An arginine projects from a helix of the target, a site-specific integrase from Legionella, at a site that also takes in strands bearing lysines and hydrophobic side chains. An antibody Fv directed at this site was mutated stepwise. All structures and outcomes described here were predicted by a model, and none was tested experimentally.

Target sequence: MKVQKIKLSPYDYSWIVLDNNHLPIKPITDFIRYLNNIDKSPFTVRSYAHHLKLYWEFLEAKQLNWVKINLSGLAAFVGWLCELNAQDSMVIDITDECNTWLSFKLLSVSQSAWEY

Starting Fv: VH: EVQLVESGGGVVQPGRSLRLSCAASGFTFSDYDMHWVRQAPGKGLEWVAVIDDSGRAKYYADSVKGRFTISRDNSKSTLYLQMNNLRAEDTAVYYCARNDNYYDEGYYYYNDYLDYWGQGTLVTVSS VL: QSVLTQPPSVSAAPGQKVTISCSGSSSDLQYADISWYQQLPGTAPKLLIYDNDERPSGIPDRFSGSKSGTSATLGITGLQTGDEADYYCGTTEDGTGNTVFGGGTKLTVL

A model of the two together, with the target as the first chain:
Amino acid sequence: MKVQKIKLSPYDYSWIVLDNNHLPIKPITDFIRYLNNIDKSPFTVRSYAHHLKLYWEFLEAKQLNWVKINLSGLAAFVGWLCELNAQDSMVIDITDECNTWLSFKLLSVSQSAWEY
Amino acid sequence: EVQLVESGGGVVQPGRSLRLSCAASGFTFSDYDMHWVRQAPGKGLEWVAVIDDSGRAKYYADSVKGRFTISRDNSKSTLYLQMNNLRAEDTAVYYCARNDNYYDEGYYYYNDYLDYWGQGTLVTVSS
Amino acid sequence: QSVLTQPPSVSAAPGQKVTISCSGSSSDLQYADISWYQQLPGTAPKLLIYDNDERPSGIPDRFSGSKSGTSATLGITGLQTGDEADYYCGTTEDGTGNTVFGGGTKLTVL
């Protein structure tokens, strides 16, 4: 999966996350649009994109659905992140990752409530 | 076939000006960001400047800021570098290079690597 | 400003493997995409690796890239005398259009 920079205007850019078929992951794209709409810094938006890419890699590795995941799923994600850090393959700030996940999950629940 | 051909290099005295051109062909020039990169004799690569596809956004290395101006003419598929107040340390081979960009399914994909390079033009600043 | 550090030279015999490192010292490189460029003697640079580990069409798979934390590595296996060149890593600084190159590594095939 890839965090892909996109151009919005001559001096403005943002990011999307592409899956392994090079297609945008729509729930992540929608969340990043929300972050841009509430005027988060470009650095913050990039960090969230990378955190959600890692979360989606976990979902794919475990064949989990992002809509159905819960607190036990978060615990599994934290365990998976710890395994990556132990393998020395990545340096992952688990606190930042969890904070991003909570922000993403909270927004997705709110949007579902509005659609009803 | 993507081709980039630089021209306008030569020998100039310190304090003088020189204008470089890069003629592009084999792609839609107006869709791509373009860069100038230089290499002093026996030295490594040094990034100089970038201009976006519209020609509105421009960024410069600190070493050339205020002296060099990057520009483009999309109707002629040509990139330019106006070099003013030249110094001995500006002596280098100057390359133009293309940034890999494209538009697909509602998004303008912007990549930060340089996929095609010209063969370069030599600028010598010597008294 | 980010600085990319490469060894000034590496060498190995034909058929062997060599690695070239590219390291940074800042959190800016945590999310950076590293590219690698080959410059054969007397020629322009050529893109060799992009997005840390991707090969452009026409680049043989004996060239490989990887990245871990703030360090990137170019790997070359089955060394050939034609691989003798200067190799540069590069990236773009976040929030600007500024491209940064490493100091370059001269590969000698002995």

Numbering is sequential along each chain. Binder residues are marked VH or VL, and unmarked residues belong to the target.

In the starting complex, the helical arginine, Arg46, met VL Tyr31 and VL Asp94. CDR-H3 paired its backbone with the strand carrying Lys5 and Lys7, and laid VH Tyr107 and VH Tyr109 against Ile6 and Ile16. Salt bridges joined VH Asp52 and VH Asp53 to Lys7, and VL Asp51 to Lys2.

## Step 1: VH Tyr108Lys

According to the model, VH Tyr108Lys in CDR-H3 likely enhanced binding. Like the tyrosine, the lysine lay against Lys7 and shared a main-chain hydrogen bond with it. A positive charge beside Lys7 was not an obvious advantage, but VH Tyr110 gained packing and a hydrogen bond there, so the benefit may have been indirect. This variant became the running best.

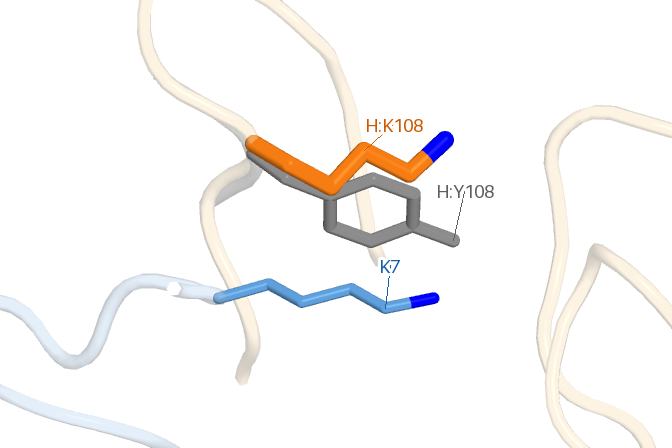
VH Tyr108Lys beside Lys7, with the old side chain in gray, the new one in orange and the target residue in blue. Dashes in these pictures mark polar contacts in a single prediction; the text goes by what most predictions agree on, which may be fewer bonds.

## Step 2: VH Tyr109Phe + VL Asp33Asn

With VH Tyr109Phe + VL Asp33Asn, predicted engagement with the target remained about steady. In CDR-H3, phenylalanine preserved the tyrosine's contacts with Gln4, Ile6, Ile16 and Leu18, though not His22. In CDR-L1, asparagine gave up the aspartate's glancing contact with Arg46. VL Gln30 gained a hydrogen bond to the Val91 backbone, while VH Glu105 left Leu23. Neither mutation was kept.

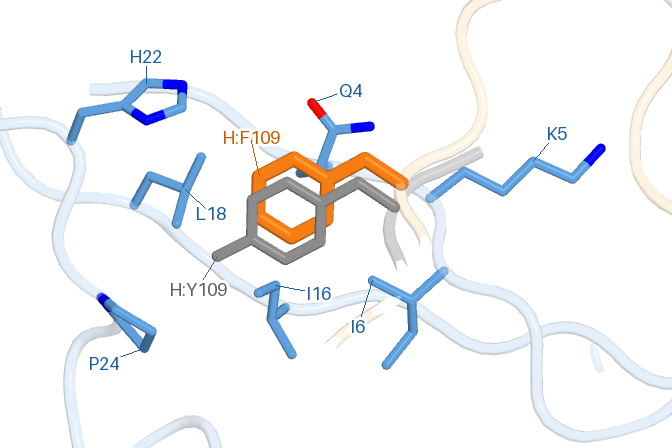
VH Tyr109Phe among target residues including Gln4, Ile6, Ile16, Leu18 and His22.

## Step 3: VH Tyr109Phe

Carrying VH Tyr109Phe alone, the binder was essentially unchanged in predicted binding relative to the running best. Only the His22 contact disappeared, suggesting that the ring did the useful work on this largely hydrophobic patch and that the hydroxyl was dispensable. The tyrosine stayed.

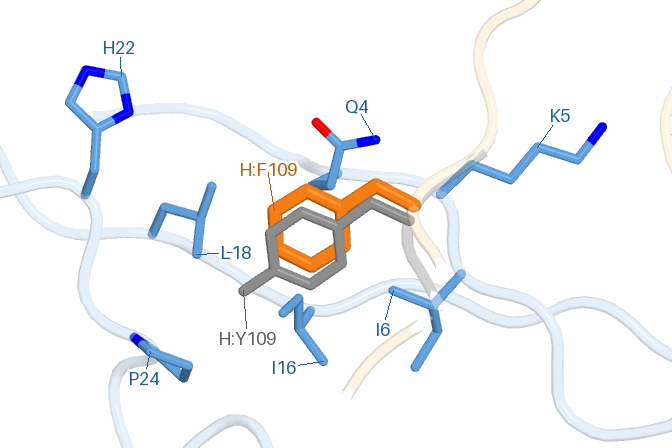
VH Tyr109Phe with the target's Ile6, Ile16, Leu18, His22 and their neighbors.

## Step 4: VL Ala32Lys + VL Asp51Glu

Introducing VL Ala32Lys + VL Asp51Glu gave no clear shift in computed binding. The CDR-L2 glutamate maintained the salt bridge to Lys2 and added packing. In CDR-L1, lysine put a like charge near Arg46, which alanine had only grazed. New interactions, including a salt bridge from VL Asp28 to Arg46, may have offset that repulsion and the packing lost at Tyr11, Tyr13 and Ser47. The pair was not retained.

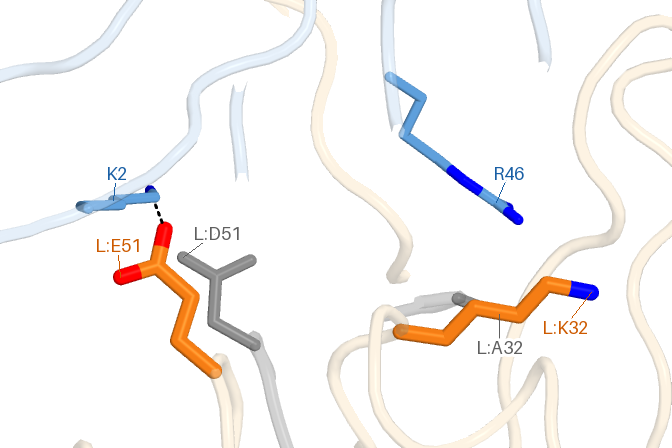
VL Ala32Lys + VL Asp51Glu with target Arg46 and Lys2.

## Step 5: VH Asp52Ile + VL Tyr31Ser

Modelled in complex with the target, the VH Asp52Ile + VL Tyr31Ser variant appeared to be a weaker binder than the running best. Isoleucine in CDR-H2 could not sustain the salt bridge to Lys7. Serine in CDR-L1 kept a backbone hydrogen bond to Arg46 but lost the ring's packing against Arg46, Ser47 and His50. Either loss could have explained the decline, and both mutations were dropped.

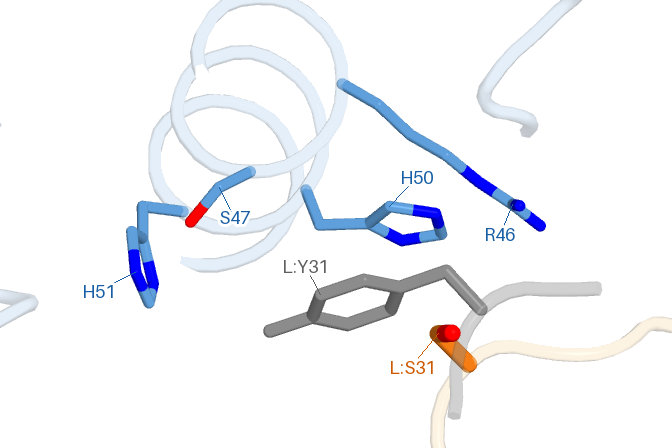
VL Tyr31Ser beside target Arg46, Ser47, His50 and His51.

## Step 6: VH Tyr110Val + VL Gly97Thr

The model indicated that VH Tyr110Val + VL Gly97Thr likely enhanced binding. Valine in CDR-H3 retained the main-chain pairing with Lys5 and contact with Tyr13, but shed hydrogen bonds to Gln4 and Lys7 and packing against both lysines. In CDR-L3, threonine reached Tyr13, where glycine had made no lasting contact. VL Thr96 also gained a backbone hydrogen bond to Lys5.

Two compact, branched side chains may have suited the surface around Tyr13, although their contributions could not be separated. Both joined VH Tyr108Lys in the running best.

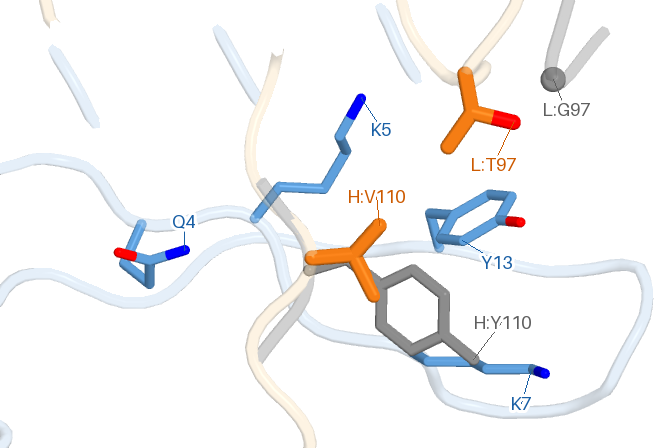
VH Tyr110Val + VL Gly97Thr with target Gln4, Lys5, Lys7 and Tyr13.

## Step 7: VL Gly95Arg

The VL Gly95Arg variant's modelled engagement likely held steady. This CDR-L3 glycine had only brushed Tyr13, Trp15 and Pro42, and arginine found no stable partner, so little seemed to be lost or gained. Glycine was retained.

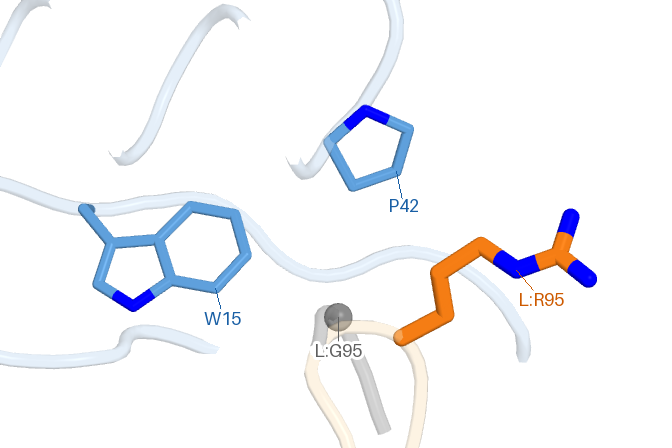
VL Gly95Arg with target Trp15 and Pro42.

## Step 8: VH Asp112Glu

With VH Asp112Glu in CDR-H3, the binder was predicted to bind about as well as the running best. Glutamate reproduced the aspartate's salt bridges to Lys5 and Arg46 and added packing against Lys5. Either length of acidic side chain apparently served between these basic residues, and the aspartate stayed.

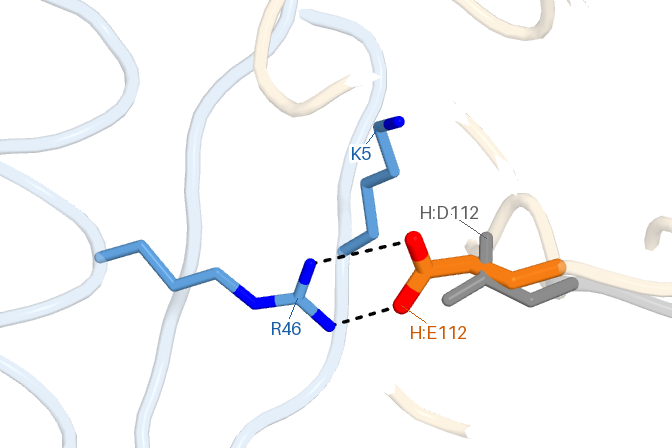
VH Asp112Glu with target Lys5 and Arg46.

## Step 9: VH Tyr107Ile

Introducing VH Tyr107Ile in CDR-H3 brought a decline in predicted binding. Tyrosine had spanned Ile6, Ile16 and Pro24, whereas isoleucine reached only Ile6, and VH Glu105 lost contact with Leu23 and Pro24. The patch seemed to need the ring's reach as well as its hydrophobicity. The mutation was discarded.

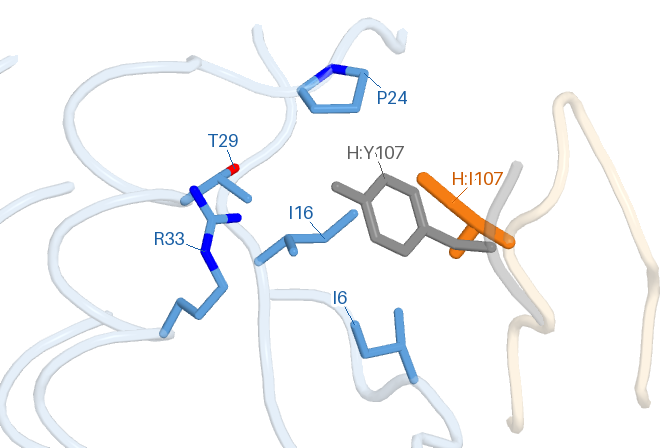
VH Tyr107Ile with target Ile6, Ile16, Pro24, Thr29 and Arg33.

## Step 10: VL Thr96Ser

By the model's account, VL Thr96Ser in CDR-L3 likely had no effect on binding. The backbone hydrogen bond to Lys5 persisted, consistent with an interaction that did not need threonine's methyl group. The running best was unchanged.

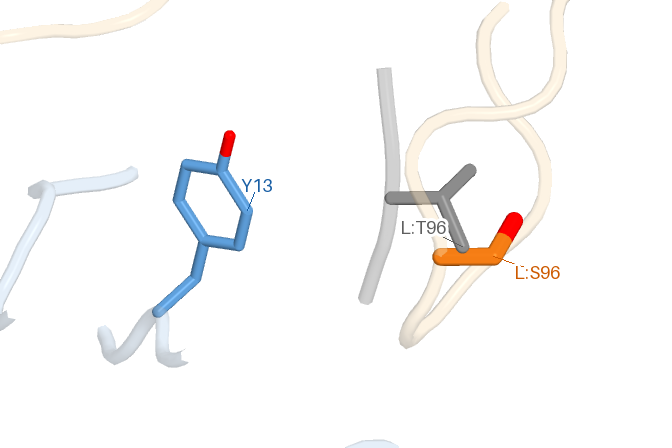
VL Thr96Ser near target Tyr13.

## Step 11: VL Asp28Lys + VL Thr96Ser

Computed engagement for VL Asp28Lys + VL Thr96Ser stayed level with the running best. Serine again kept the bond to Lys5. Neither aspartate nor lysine at the CDR-L1 position touched the target consistently, which probably explained why charge reversal was tolerated. Neither mutation was carried forward.

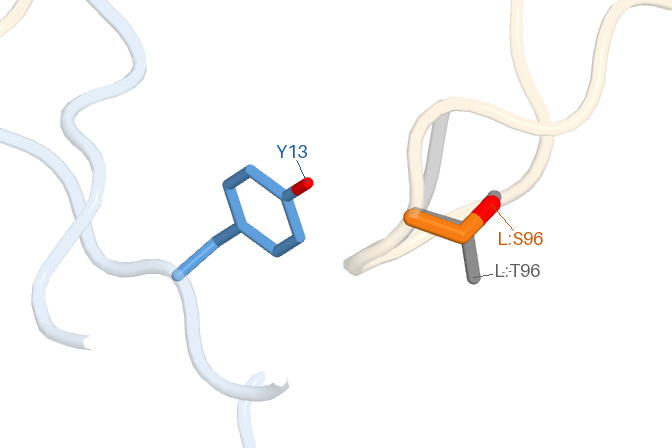
The VL Thr96Ser mutation of this pair, with target Tyr13.

## Step 12: VH Asp112Arg

Carrying VH Asp112Arg, the binder was impaired in predicted binding relative to the running best. Arginine rested against Lys5, but both salt bridges were gone and a positive charge now sat near Arg46. VL Tyr31 also lost its hydrogen bonds to Arg46 and His51. Taken with the tolerated glutamate, this suggested a preference for negative charge here. The mutation was dropped.

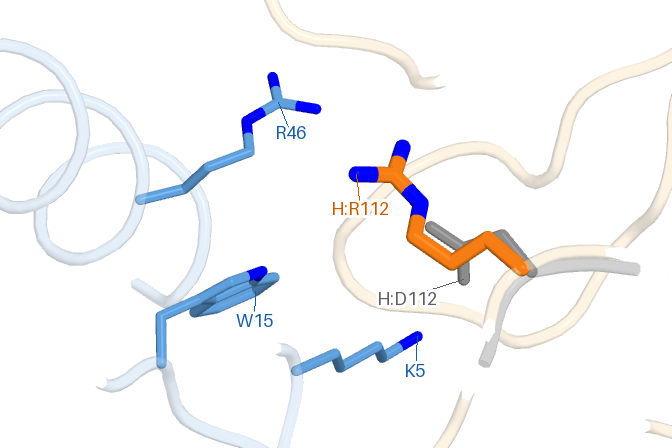
VH Asp112Arg among target Lys5, Trp15 and Arg46.

## Step 13: VL Gly95Tyr

Introducing VL Gly95Tyr produced no appreciable shift in modelled binding. Unlike glycine, the ring settled against Trp15, Pro42, Phe43 and Arg46. However, VH Asp112 lost its salt bridge to Arg46, VL Tyr31 its hydrogen bond to His51, and VL Asp94 its contact with Phe43. Gains and losses may have cancelled, and glycine remained.

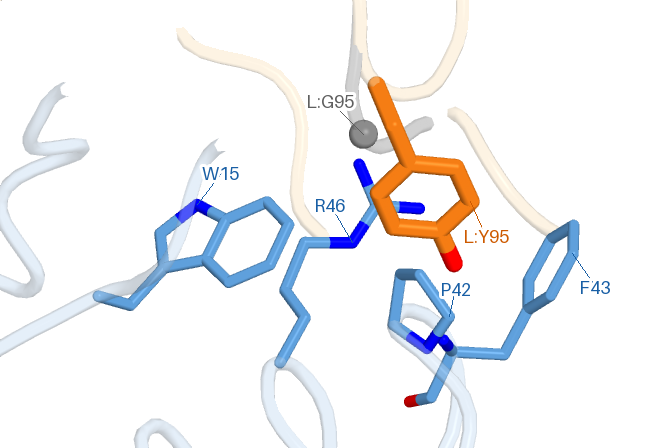
VL Gly95Tyr with target Trp15, Pro42, Phe43 and Arg46.

## Step 14: VH Asp53Trp + VL Gly95Ile

In the modelled complex, VH Asp53Trp + VL Gly95Ile seemed to make a weaker binder. Tryptophan in CDR-H2 exchanged a salt bridge to Lys7 for packing, while isoleucine gained packing against Trp15, Pro42 and Phe43. The bridges from VH Asp52 to Lys7 and VH Asp112 to Arg46 also broke. Lost charge pairing plausibly outweighed the added hydrophobic contact, though neither mutation was examined alone. Neither was kept.

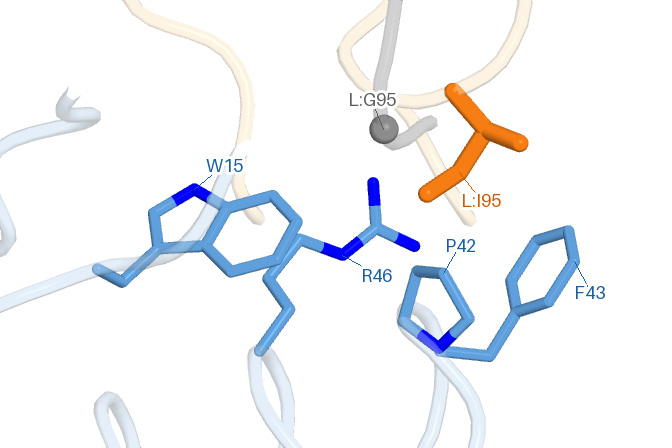
VL Gly95Ile with target Trp15, Pro42, Phe43 and Arg46.

## Step 15: VH Tyr59Ile + VH Asp112Gly

According to the model, VH Tyr59Ile + VH Asp112Gly likely diminished binding greatly. The variant could not be placed reliably on the target, so its contacts were unknown. The CDR-H2 tyrosine had only skimmed Tyr11, whereas the aspartate had bridged Lys5 and Arg46. Removing that charge and loosening CDR-H3 with glycine offered one explanation, but a role for VH Tyr59Ile could not be excluded. The pair was discarded.

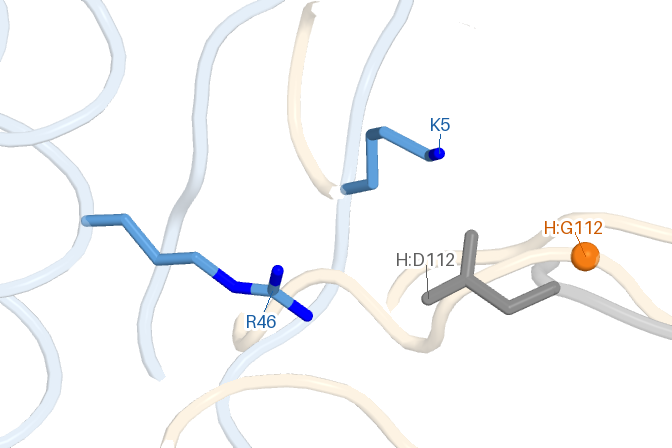
VH Asp112Gly, laid onto the earlier design's pose, with target Lys5 and Arg46.

## The resulting design

The best design carried VH Tyr108Lys + VH Tyr110Val + VL Gly97Thr. Its predicted binding was far better than that of the starting Fv, and its interface was modelled with moderate confidence.

Final Fv: VH: EVQLVESGGGVVQPGRSLRLSCAASGFTFSDYDMHWVRQAPGKGLEWVAVIDDSGRAKYYADSVKGRFTISRDNSKSTLYLQMNNLRAEDTAVYYCARNDNYYDEGYKYVNDYLDYWGQGTLVTVSS VL: QSVLTQPPSVSAAPGQKVTISCSGSSSDLQYADISWYQQLPGTAPKLLIYDNDERPSGIPDRFSGSKSGTSATLGITGLQTGDEADYYCGTTEDGTTNTVFGGGTKLTVL

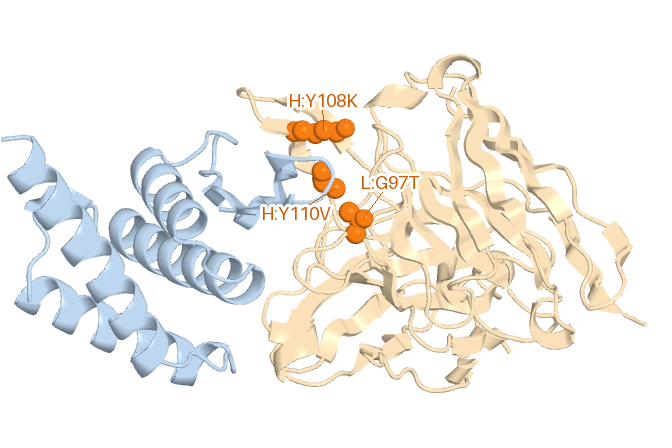
The whole final complex, with the target in pale blue, the binder in pale orange and the side chains that differ from the start as orange spheres.

The predictions favored acidic side chains facing the target's basic residues: aspartate or glutamate at VH 112 for Lys5 and Arg46, and aspartates at VH 52 and VH 53 for Lys7, with VL Asp51 and VL Asp94 also meeting Lys2 and Arg46. They favored aromatic rings over Ile6 and Ile16, with tyrosine at VH 107 and tyrosine or phenylalanine at VH 109, and possibly the ring of VL Tyr31 against the helix. CDR-H3 backbone pairing with Lys5 and Lys7 persisted through both gains, which placed lysine at VH 108 and, jointly, VH Val110 and VL Thr97 against Tyr13.

Extra bulk at VL 95 brought no predicted benefit. The changes to avoid were a positive charge at VH 112, a shorter aliphatic side chain at VH 107 and, on the evidence of paired mutations only, removal of the acids at VH 52, VH 53 or VH 112 in favor of neutral residues.